Reading the interface of a minibinder against a DDE-type integrase

The surface covered by the binder was a stretch of β-strands and adjoining loops on a DDE-type integrase/transposase/recombinase from Lactobacillaceae, possibly a single domain of that protein. The binder, 92 residues long, paired its first strand with a target strand, laid its first helix across the neighbouring side chains, and reached a target loop with the start of its second helix.

Target sequence: HLHDLSGVWQTDITYIQLTNHKWVYLATVLDPEKRKVLGYKIGNTRTAELATSALQMALDKHRKPLIIHSDMGSQYTSAEFNIKCQNYGLKHSYSLKGHPYDNG

Starting binder sequence: SEELLRIIARKNGKTLEVTLPKSLLKSEDDFFDVLEEAFAIFIEMVMGDEETRARAKKEIRKAKKRLIKKGYDPNDPLYIFLEQVEIFFEEQ

In silico complex, binder last:
């Protein structure tokens, strides 16, 4: 399982701290086999729309995966994100809270 | 005393800190465009292997060459940000 990175994308949020304790969020979609960022979006709020925008960028430019993998953050458990996965026929795999994906 | 924007990202045990004058950013949209491009490269460099980092360094050079071709501006926020990302990885 850890050796099979084919057809899997990983998505995650990177928290970026600004002066005066302000935060912005970078959603990324990564191909772990190629170790390449395929999609990304930054925004002021950690929302389902941020996550779907990064995923859409990746889908616009690359052949879709079999599996999209994420943590269980609210942006990834949302109806909006999961409906998008269903519309593209993607299986949505989750890691447990606080546990990184084994191949990453 | 010019007001500075400090931008701190942590990923994969690495911390990138970039500082630039706030006056160089004309709008929030300009700021987000700069952050998206530069941090995507940072993510690849910290999450990748040696081959991935070499590719990311090539992408930095390509982006800097594009900016120079447009008319070199040492105050271009993306150029400043890419320089600091490059220096960060040379110091690791």
């Amino acid at each position: 399982h850890l050796h099979d990175l084919s057809g899997v994308w990983q998505t995650d949020i990177t928290y970026i701290q600004l002066t005066n304790h302000k935060w912005v969020y970078l959603a990324t979609v990564l191909d772990p086999e190629k170790r390449k960022v395929l999609g990304y979006k930054i925004g002021n709020t950690r929302t389902a729309e941020l996550a779907t925008s990064a995923l859409q960028m990746a889908l616009d430019k690359h052949r879709k995966p079999l599996i999209i993998h994420s943590d269980m953050g609210s942006q990834y458990t949302s109806a909006e994100f999961n409906i998008k996965c269903q519309n593209y026929g993607l299986k949505h795999s989750y890691s447990l809270k606080g546990h990184p994906y084994d191949n990453g | 005393s010019e007001e500075l924007l400090r931008i701190i990202a942590r990923k994969n045990g690495k911390t990138l800190e970039v500082t630039l004058p706030k006056s160089l950013l004309k709008s929030e949209d300009d700021f987000f465009d700069v952050l998206e491009e530069a941090f995507a490269i940072f993510i690849e460099m910290v999450m990748g292997d040696e081959e991935t980092r070499a590719r990311a360094k090539k992408e930095i050079r390509k982006a800097k060459k594009r900016l120079i071709k447009k008319g070199y501006d040492p105050n271009d926020p993306l150029y400043i940000f890419l320089e600091q990302v490059e220096i960060f990885f040379e110091e690791q």

Every structure here was modelled, and every statement about binding is a prediction drawn from those models, with nothing measured. Each mutant was made from, and compared with, the best design up to that point, called the parent sequence. All mutations were in the binder.

1. Glu44→Ile was expected to reduce affinity. In the binder's first helix, Glu44 had rested against target Lys36 and Val37 and hydrogen-bonded to the Val37 backbone. An isoleucine side chain cannot form that bond, which may explain the result, although the mutant could not be placed reliably on the target. The parent sequence stayed.

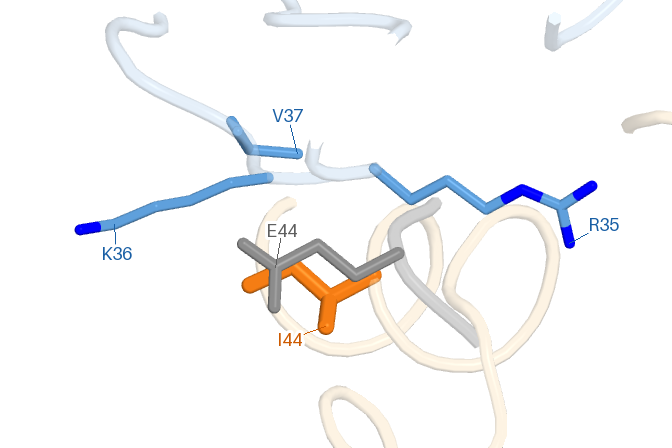
Glu44→Ile beside target Arg35, Lys36 and Val37, with the old side chain in gray, the new one in orange and target residues in blue. Dashes in these pictures mark polar contacts in a single prediction; the text counts only contacts that most of the models share.

2. Leu4→Glu + Leu35→Asn was expected to reduce affinity sharply, and was dropped. Binder Leu4, in the first strand, had only grazed target Thr19, whereas Leu35, in the first helix, lay against target Ile42. No dependable bound structure emerged. A polar amide facing that hydrocarbon side chain was a plausible cause, but the two mutations were not tested apart.

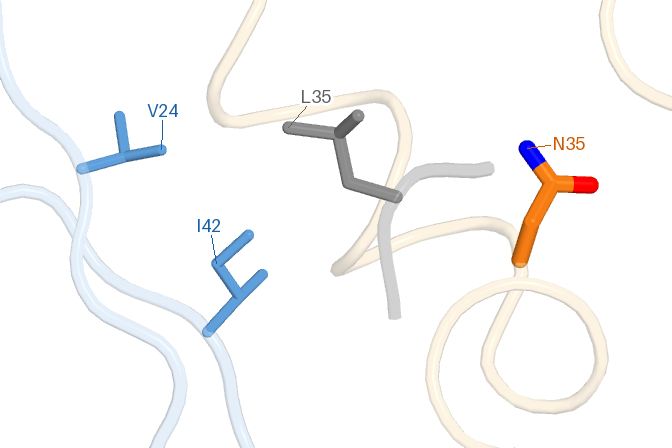
Leu35→Asn near target Val24 and Ile42, with the mutant superimposed on its parent's pose.

3. With Arg55→Tyr, affinity was expected to fall. From the binder's second helix, Arg55 had hydrogen-bonded to the backbone of target Lys34 and Arg35. Arginine's long, flexible side chain is well suited to reaching backbone carbonyls, and a stiff phenol probably could not stand in for it. The mutant's position remained uncertain, and it was set aside.

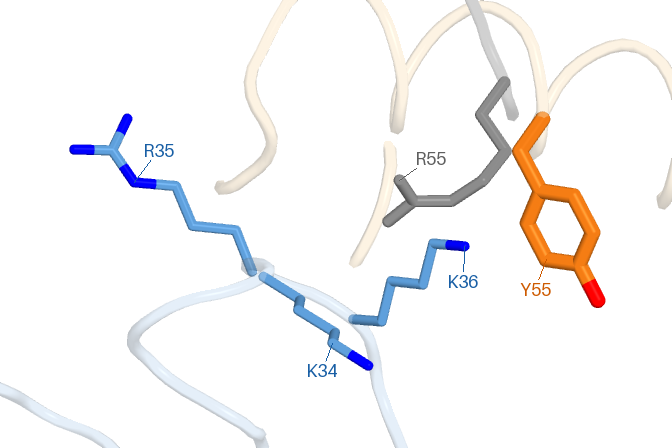
Arg55→Tyr beside target Lys34, Arg35 and Lys36.

4. Ala9→Trp + Glu36→His was expected to bring a large loss of affinity. Binder Ala9 had lightly brushed target Tyr15 and Ile16. Binder Glu36 had stretched from the first helix along target Tyr40, Lys41 and Ile42, hydrogen-bonding to the Ile42 backbone. Tryptophan may have crowded the strand pairing, or histidine may have missed that bond; without a trustworthy model, neither could be singled out. Both were discarded.

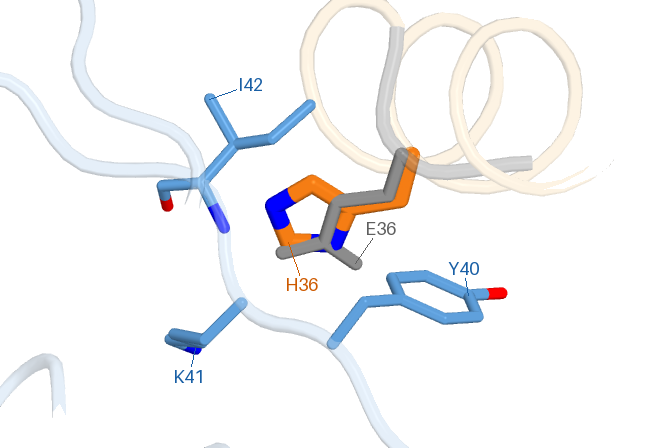
Glu36→His next to target Tyr40, Lys41 and Ile42.

5. Asp49→Glu was expected to lower affinity. Binder Asp49, in the loop after the first helix, had leaned on target Arg35, and the longer glutamate kept that contact while adding a salt bridge. The contacts therefore did not explain the loss, a reminder that a new ion pair need not improve a design. Asp49 was retained.

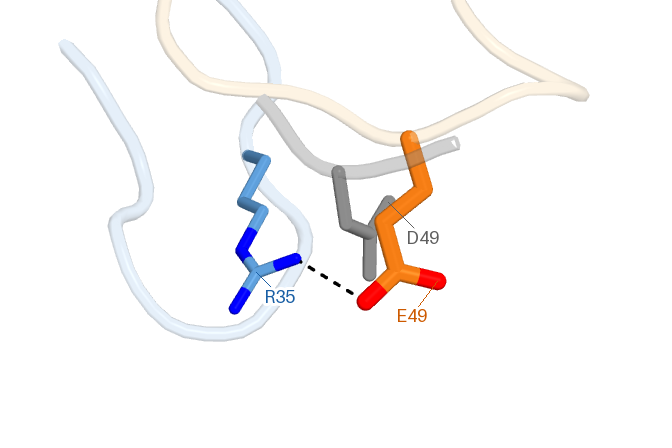
Asp49→Glu with target Arg35.

6. Leu35→Ile was expected to enhance affinity greatly. Both isomers sat against target Ile42. Elsewhere, binder Ile8 gained contact with target Gln17, while binder Glu28 and Phe32 lost theirs with target Asn44, and binder Thr52 drew away from target Arg35. Branching closer to the backbone may have seated the helix better while keeping the contact hydrophobic, though these changes hardly accounted for so large a gain. This mutant became the parent sequence.

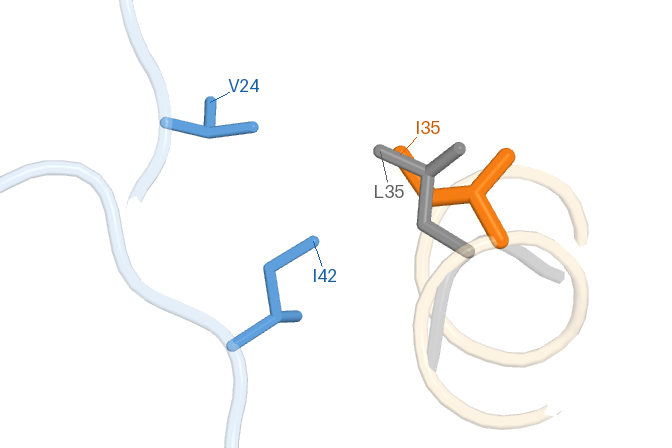
Leu35→Ile beside target Val24 and Ile42.

7. Met47→Glu was expected to cut affinity steeply, and was not kept. Met47, at the end of the binder's first helix, had just reached target Leu30, and glutamate pressed against it more fully. Binder Thr52 also regained target Arg35, and binder Arg55 bonded to the target Lys34 backbone. The likely cost was a carboxylate losing water beside a leucine that offered no polar partner.

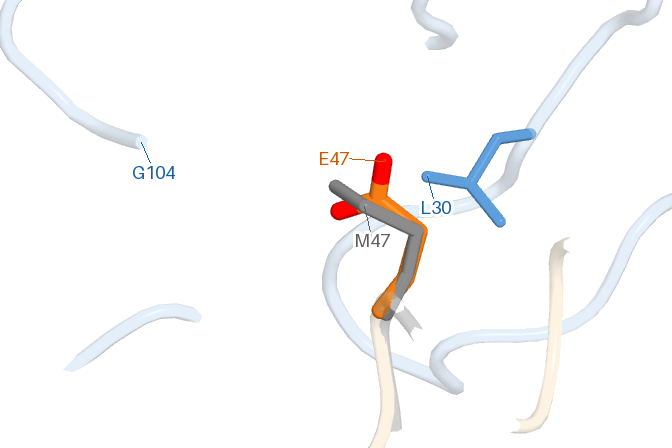
Met47→Glu near target Leu30 and Gly104.

8. For Leu5→Asp, a large reduction in affinity was expected. In the parent sequence, Leu5 of the first strand lay against target Leu18. Aspartate is short, charged and poorly suited to β-strands, so it may have disturbed both the hydrophobic contact and the strand carrying it. The model gave no firm placement, and Leu5 stayed.

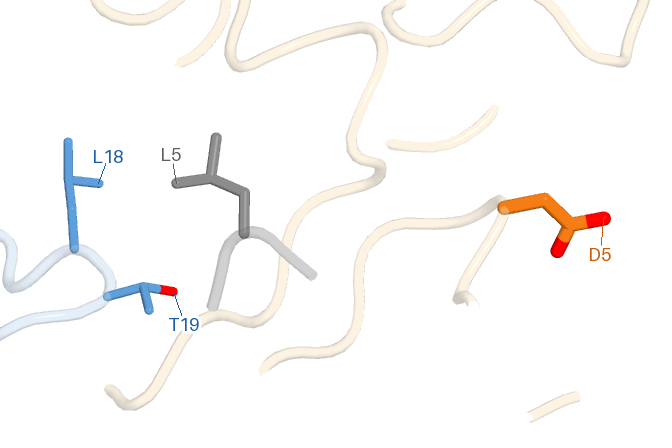
Leu5→Asp near target Leu18 and Thr19, with the mutant superimposed on its parent's pose.

9. Ile7→Val + Ala40→Val was expected to leave affinity about the same. The binder's strand still met target Leu18 through Val7, and Val40 in the first helix added target Leu26 and Val37 to alanine's contact with target Tyr40. Binder Ala9 and Phe32 gained target Ile16 and Val24, respectively, but binder Ile8, Glu36 and Ile43 lost their side-by-side contacts with target Gln17, Lys41 and Thr14. Gains and losses seemed to cancel, and the parent sequence stood.

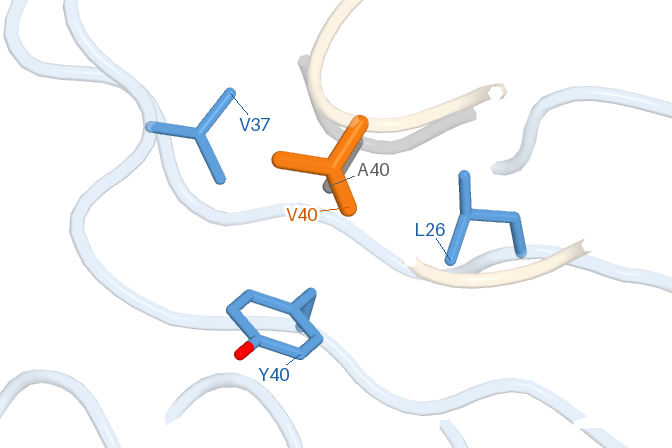
Ala40→Val among target Leu26, Val37 and Tyr40.

10. Asn12→Lys was expected to make little difference to affinity. Asn12, in a binder loop, had no lasting contact with the target, and lysine only skimmed target Asn103. Binder Arg55 also picked up a hydrogen bond to the target Lys34 backbone. Position 12 probably lay too near the rim for this exchange to matter, and it was not carried forward.

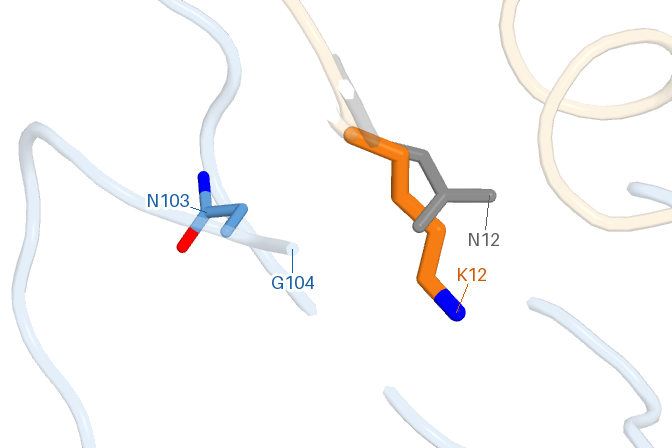
Asn12→Lys near target Asn103 and Gly104.

11. Ile7→Lys was expected to reduce affinity severely. Binder Ile7 had nestled against target Leu18, next to the backbone hydrogen bonds joining the two strands. The mutant had no convincing bound arrangement. Since valine had been tolerated in mutant 9, the trouble was probably a long, charged side chain in a hydrophobic spot. The parent sequence was unchanged.

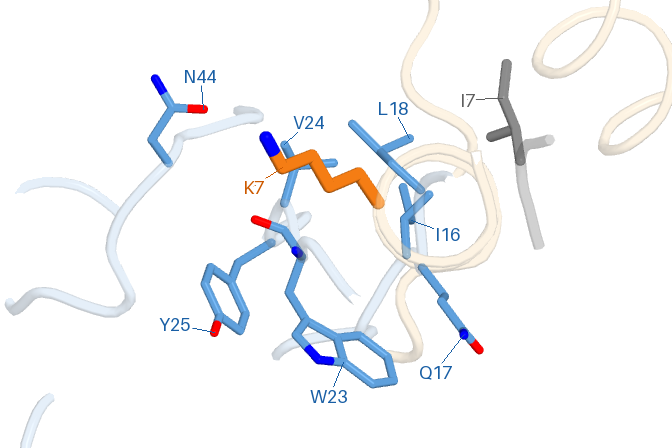
Ile7→Lys among target residues including Ile16, Gln17, Leu18 and Val24, with the mutant superimposed on its parent's pose.

12. A large drop in affinity was expected from Ala40→Phe, which was rejected. Binder Ala40 had fitted against target Tyr40, and valine at this position had already reached target Leu26 and Val37. A phenyl ring probably exceeded the available room and held the helix off the surface, although the model was too uncertain to show this.

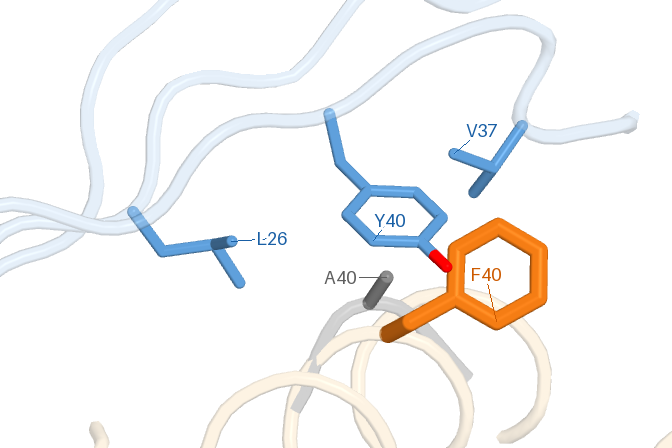
Ala40→Phe facing target Leu26, Val37 and Tyr40.

13. Thr52→Leu was expected to weaken affinity substantially. Thr52, in the binder's second helix, had made only glancing contact with target Arg35, and the mutant could not be docked with confidence. So faint a contact did not explain the size of the loss. Perhaps the small polar residue helped shape this corner of the binder. Threonine was kept.

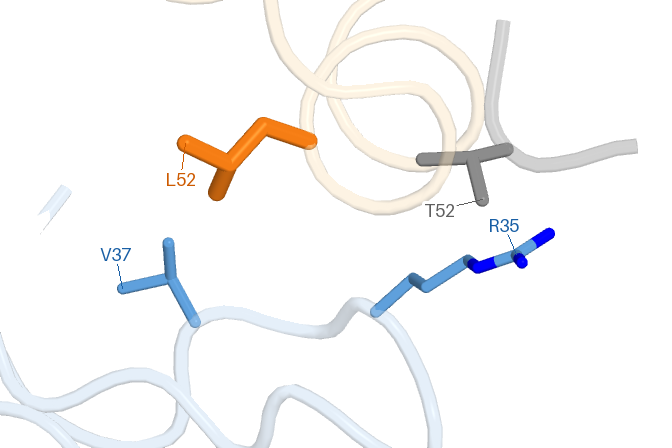
Thr52→Leu near target Arg35 and Val37, with the mutant superimposed on its parent's pose.

14. Ile7→Val + Phe32→Tyr was expected to enhance affinity. In the first helix, binder Phe32 had only brushed target Val24, Ile42 and Asn44, whereas tyrosine settled against Ile42 and hydrogen-bonded to target Lys22. Binder Val7 kept target Leu18, and binder Ala9 gained target Ile16. A ring with a polar tip suited a hydrophobic patch bordered by lysine, but neither mutation was tested alone, so the credit belonged to the pair. Both entered the parent sequence.

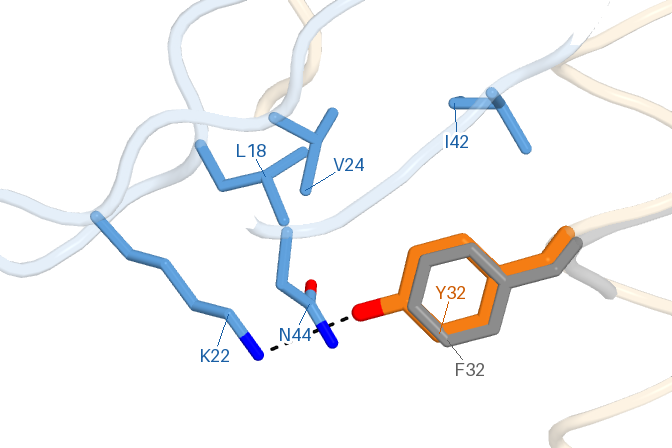
Phe32→Tyr among target Leu18, Lys22, Val24, Ile42 and Asn44.

15. Ile8→Lys + Lys11→Phe was expected to reduce affinity heavily. Position 8 of the binder's strand kept its backbone pairing with target Gln17, but Phe11 traded lysine's salt bridge with target Asp12 for contact with target Leu30. Binder Tyr32 gained target Val24, binder Met47 gained target Arg35 and Lys36, and binder Ile43 lost target Thr14. Leaving the aspartate without its partner may have been costly, though Lys8 could also have contributed. Neither mutation was adopted.

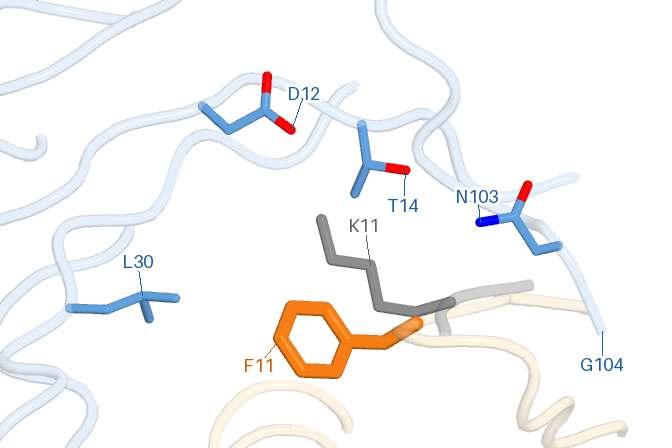
Lys11→Phe with target Asp12, Thr14, Leu30, Asn103 and Gly104.

16. Affinity was expected to decline with Met47→Glu + Gly48→Ala. Binder Met47 now lay against target Leu30 and Gly104; glutamate kept Leu30, lost Gly104 and added a backbone hydrogen bond with target Arg35. Binder Ala48, like the loop glycine before it, scarcely met that arginine. Binder Tyr32 gained target Val24 and Asn44, while binder Ala9 lost target Ile16. Charge beside Leu30 was again a likely cost. The loss was milder than in mutant 7, but the parent differed too, so Ala48 could not be credited. The pair was dropped.

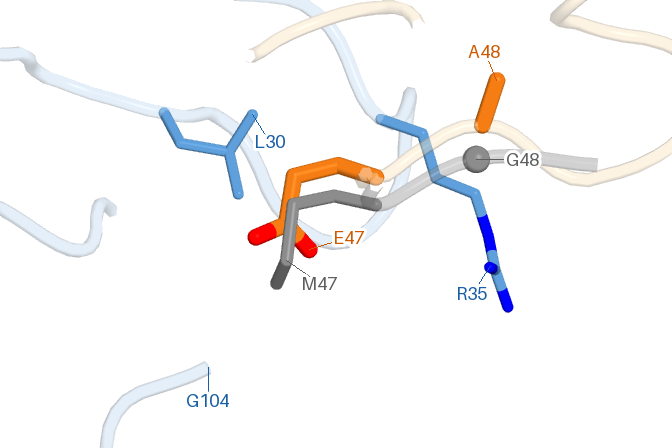
Met47→Glu + Gly48→Ala near target Leu30, Arg35 and Gly104.

17. Leu5→Asp + Ala40→Val was expected to diminish affinity greatly, and was discarded. Binder Leu5 had been in light contact with target Leu18 and Thr19, and aspartate hydrogen-bonded to Thr19. Binder Val40 again met target Leu26, Val37 and Tyr40, while binder Ala9, Glu36 and Ile43 lost target Ile16, Lys41 and Thr14, respectively. Mutants 8 and 9 pointed to aspartate as the likelier cause, despite its new bond.

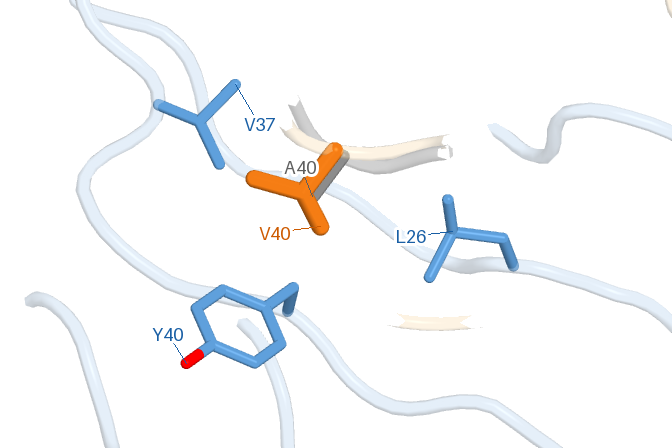
Ala40→Val beside target Leu26, Val37 and Tyr40.

18. Lys11→Arg + Tyr32→Ile was expected to reduce affinity by a wide margin. Binder Lys11 had formed the salt bridge with target Asp12, and binder Tyr32 had engaged target Lys22 and Ile42. Arginine preserved the charge but changed its shape, and isoleucine removed both ring and hydroxyl. With no reliable complex, the loss could not be assigned to either, and the parent sequence remained.

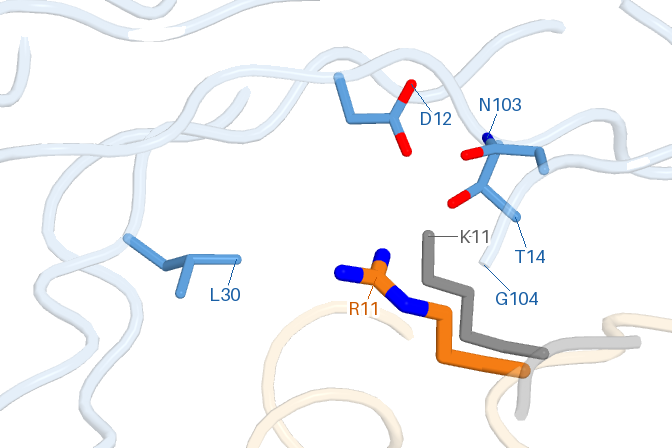
Lys11→Arg near target Asp12, Thr14, Leu30, Asn103 and Gly104.

The best design overall was mutant 14, which differed from the start by Ile7→Val + Phe32→Tyr + Leu35→Ile. Its interface was modelled with confidence, and its predicted affinity was far higher than that of the starting binder.

Final binder sequence: SEELLRVIARKNGKTLEVTLPKSLLKSEDDFYDVIEEAFAIFIEMVMGDEETRARAKKEIRKAKKRLIKKGYDPNDPLYIFLEQVEIFFEEQ

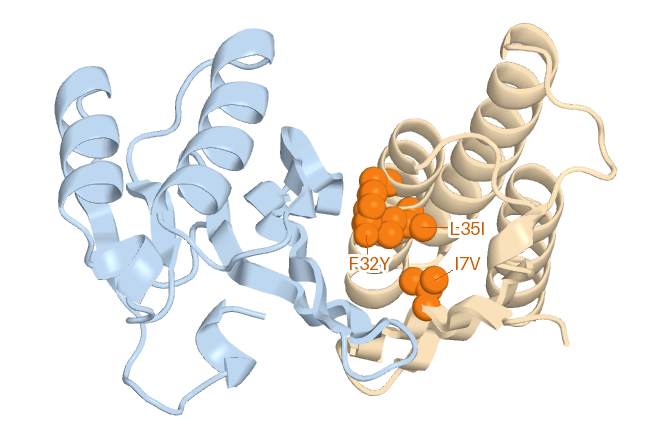
The whole final complex, with the target in pale blue, the binder in pale orange and the side chains that differ from the start as orange spheres.

The predictions favored a binder strand paired through the backbones of Arg6 and Ile8 with target Thr19 and Gln17. Beside that pairing, target Leu18 called for hydrophobic neighbours, leucine at binder position 5 and valine or isoleucine at 7. Binder Ala9 and Phe39 covered target Ile16, and Lys11 supplied a positive partner for target Asp12.

Along the first helix, the favored choices were isoleucine at binder position 35 against target Ile42, a small residue at 40 against target Tyr40, and methionine at 47 by target Leu30. Tyrosine at 32, gained together with Val7, linked target Ile42 and Lys22, while binder Ile43 covered target Thr14 and Val37. Long polar side chains anchored the edges: binder Glu36, Glu44 and Arg55 bonded to the backbone of target Ile42, Val37 and Arg35, respectively. Binder Asp49, which formed its own salt bridge with that arginine in the final model, and Thr52 were better left as they were.

The predictions disfavored charge at binder positions 5, 7 and 47, a bulky ring at 40, and replacements for the side chains that bonded to the target's backbone. They also warned against judging a mutation by its new contacts, since an added salt bridge or hydrogen bond often came with lower expected affinity.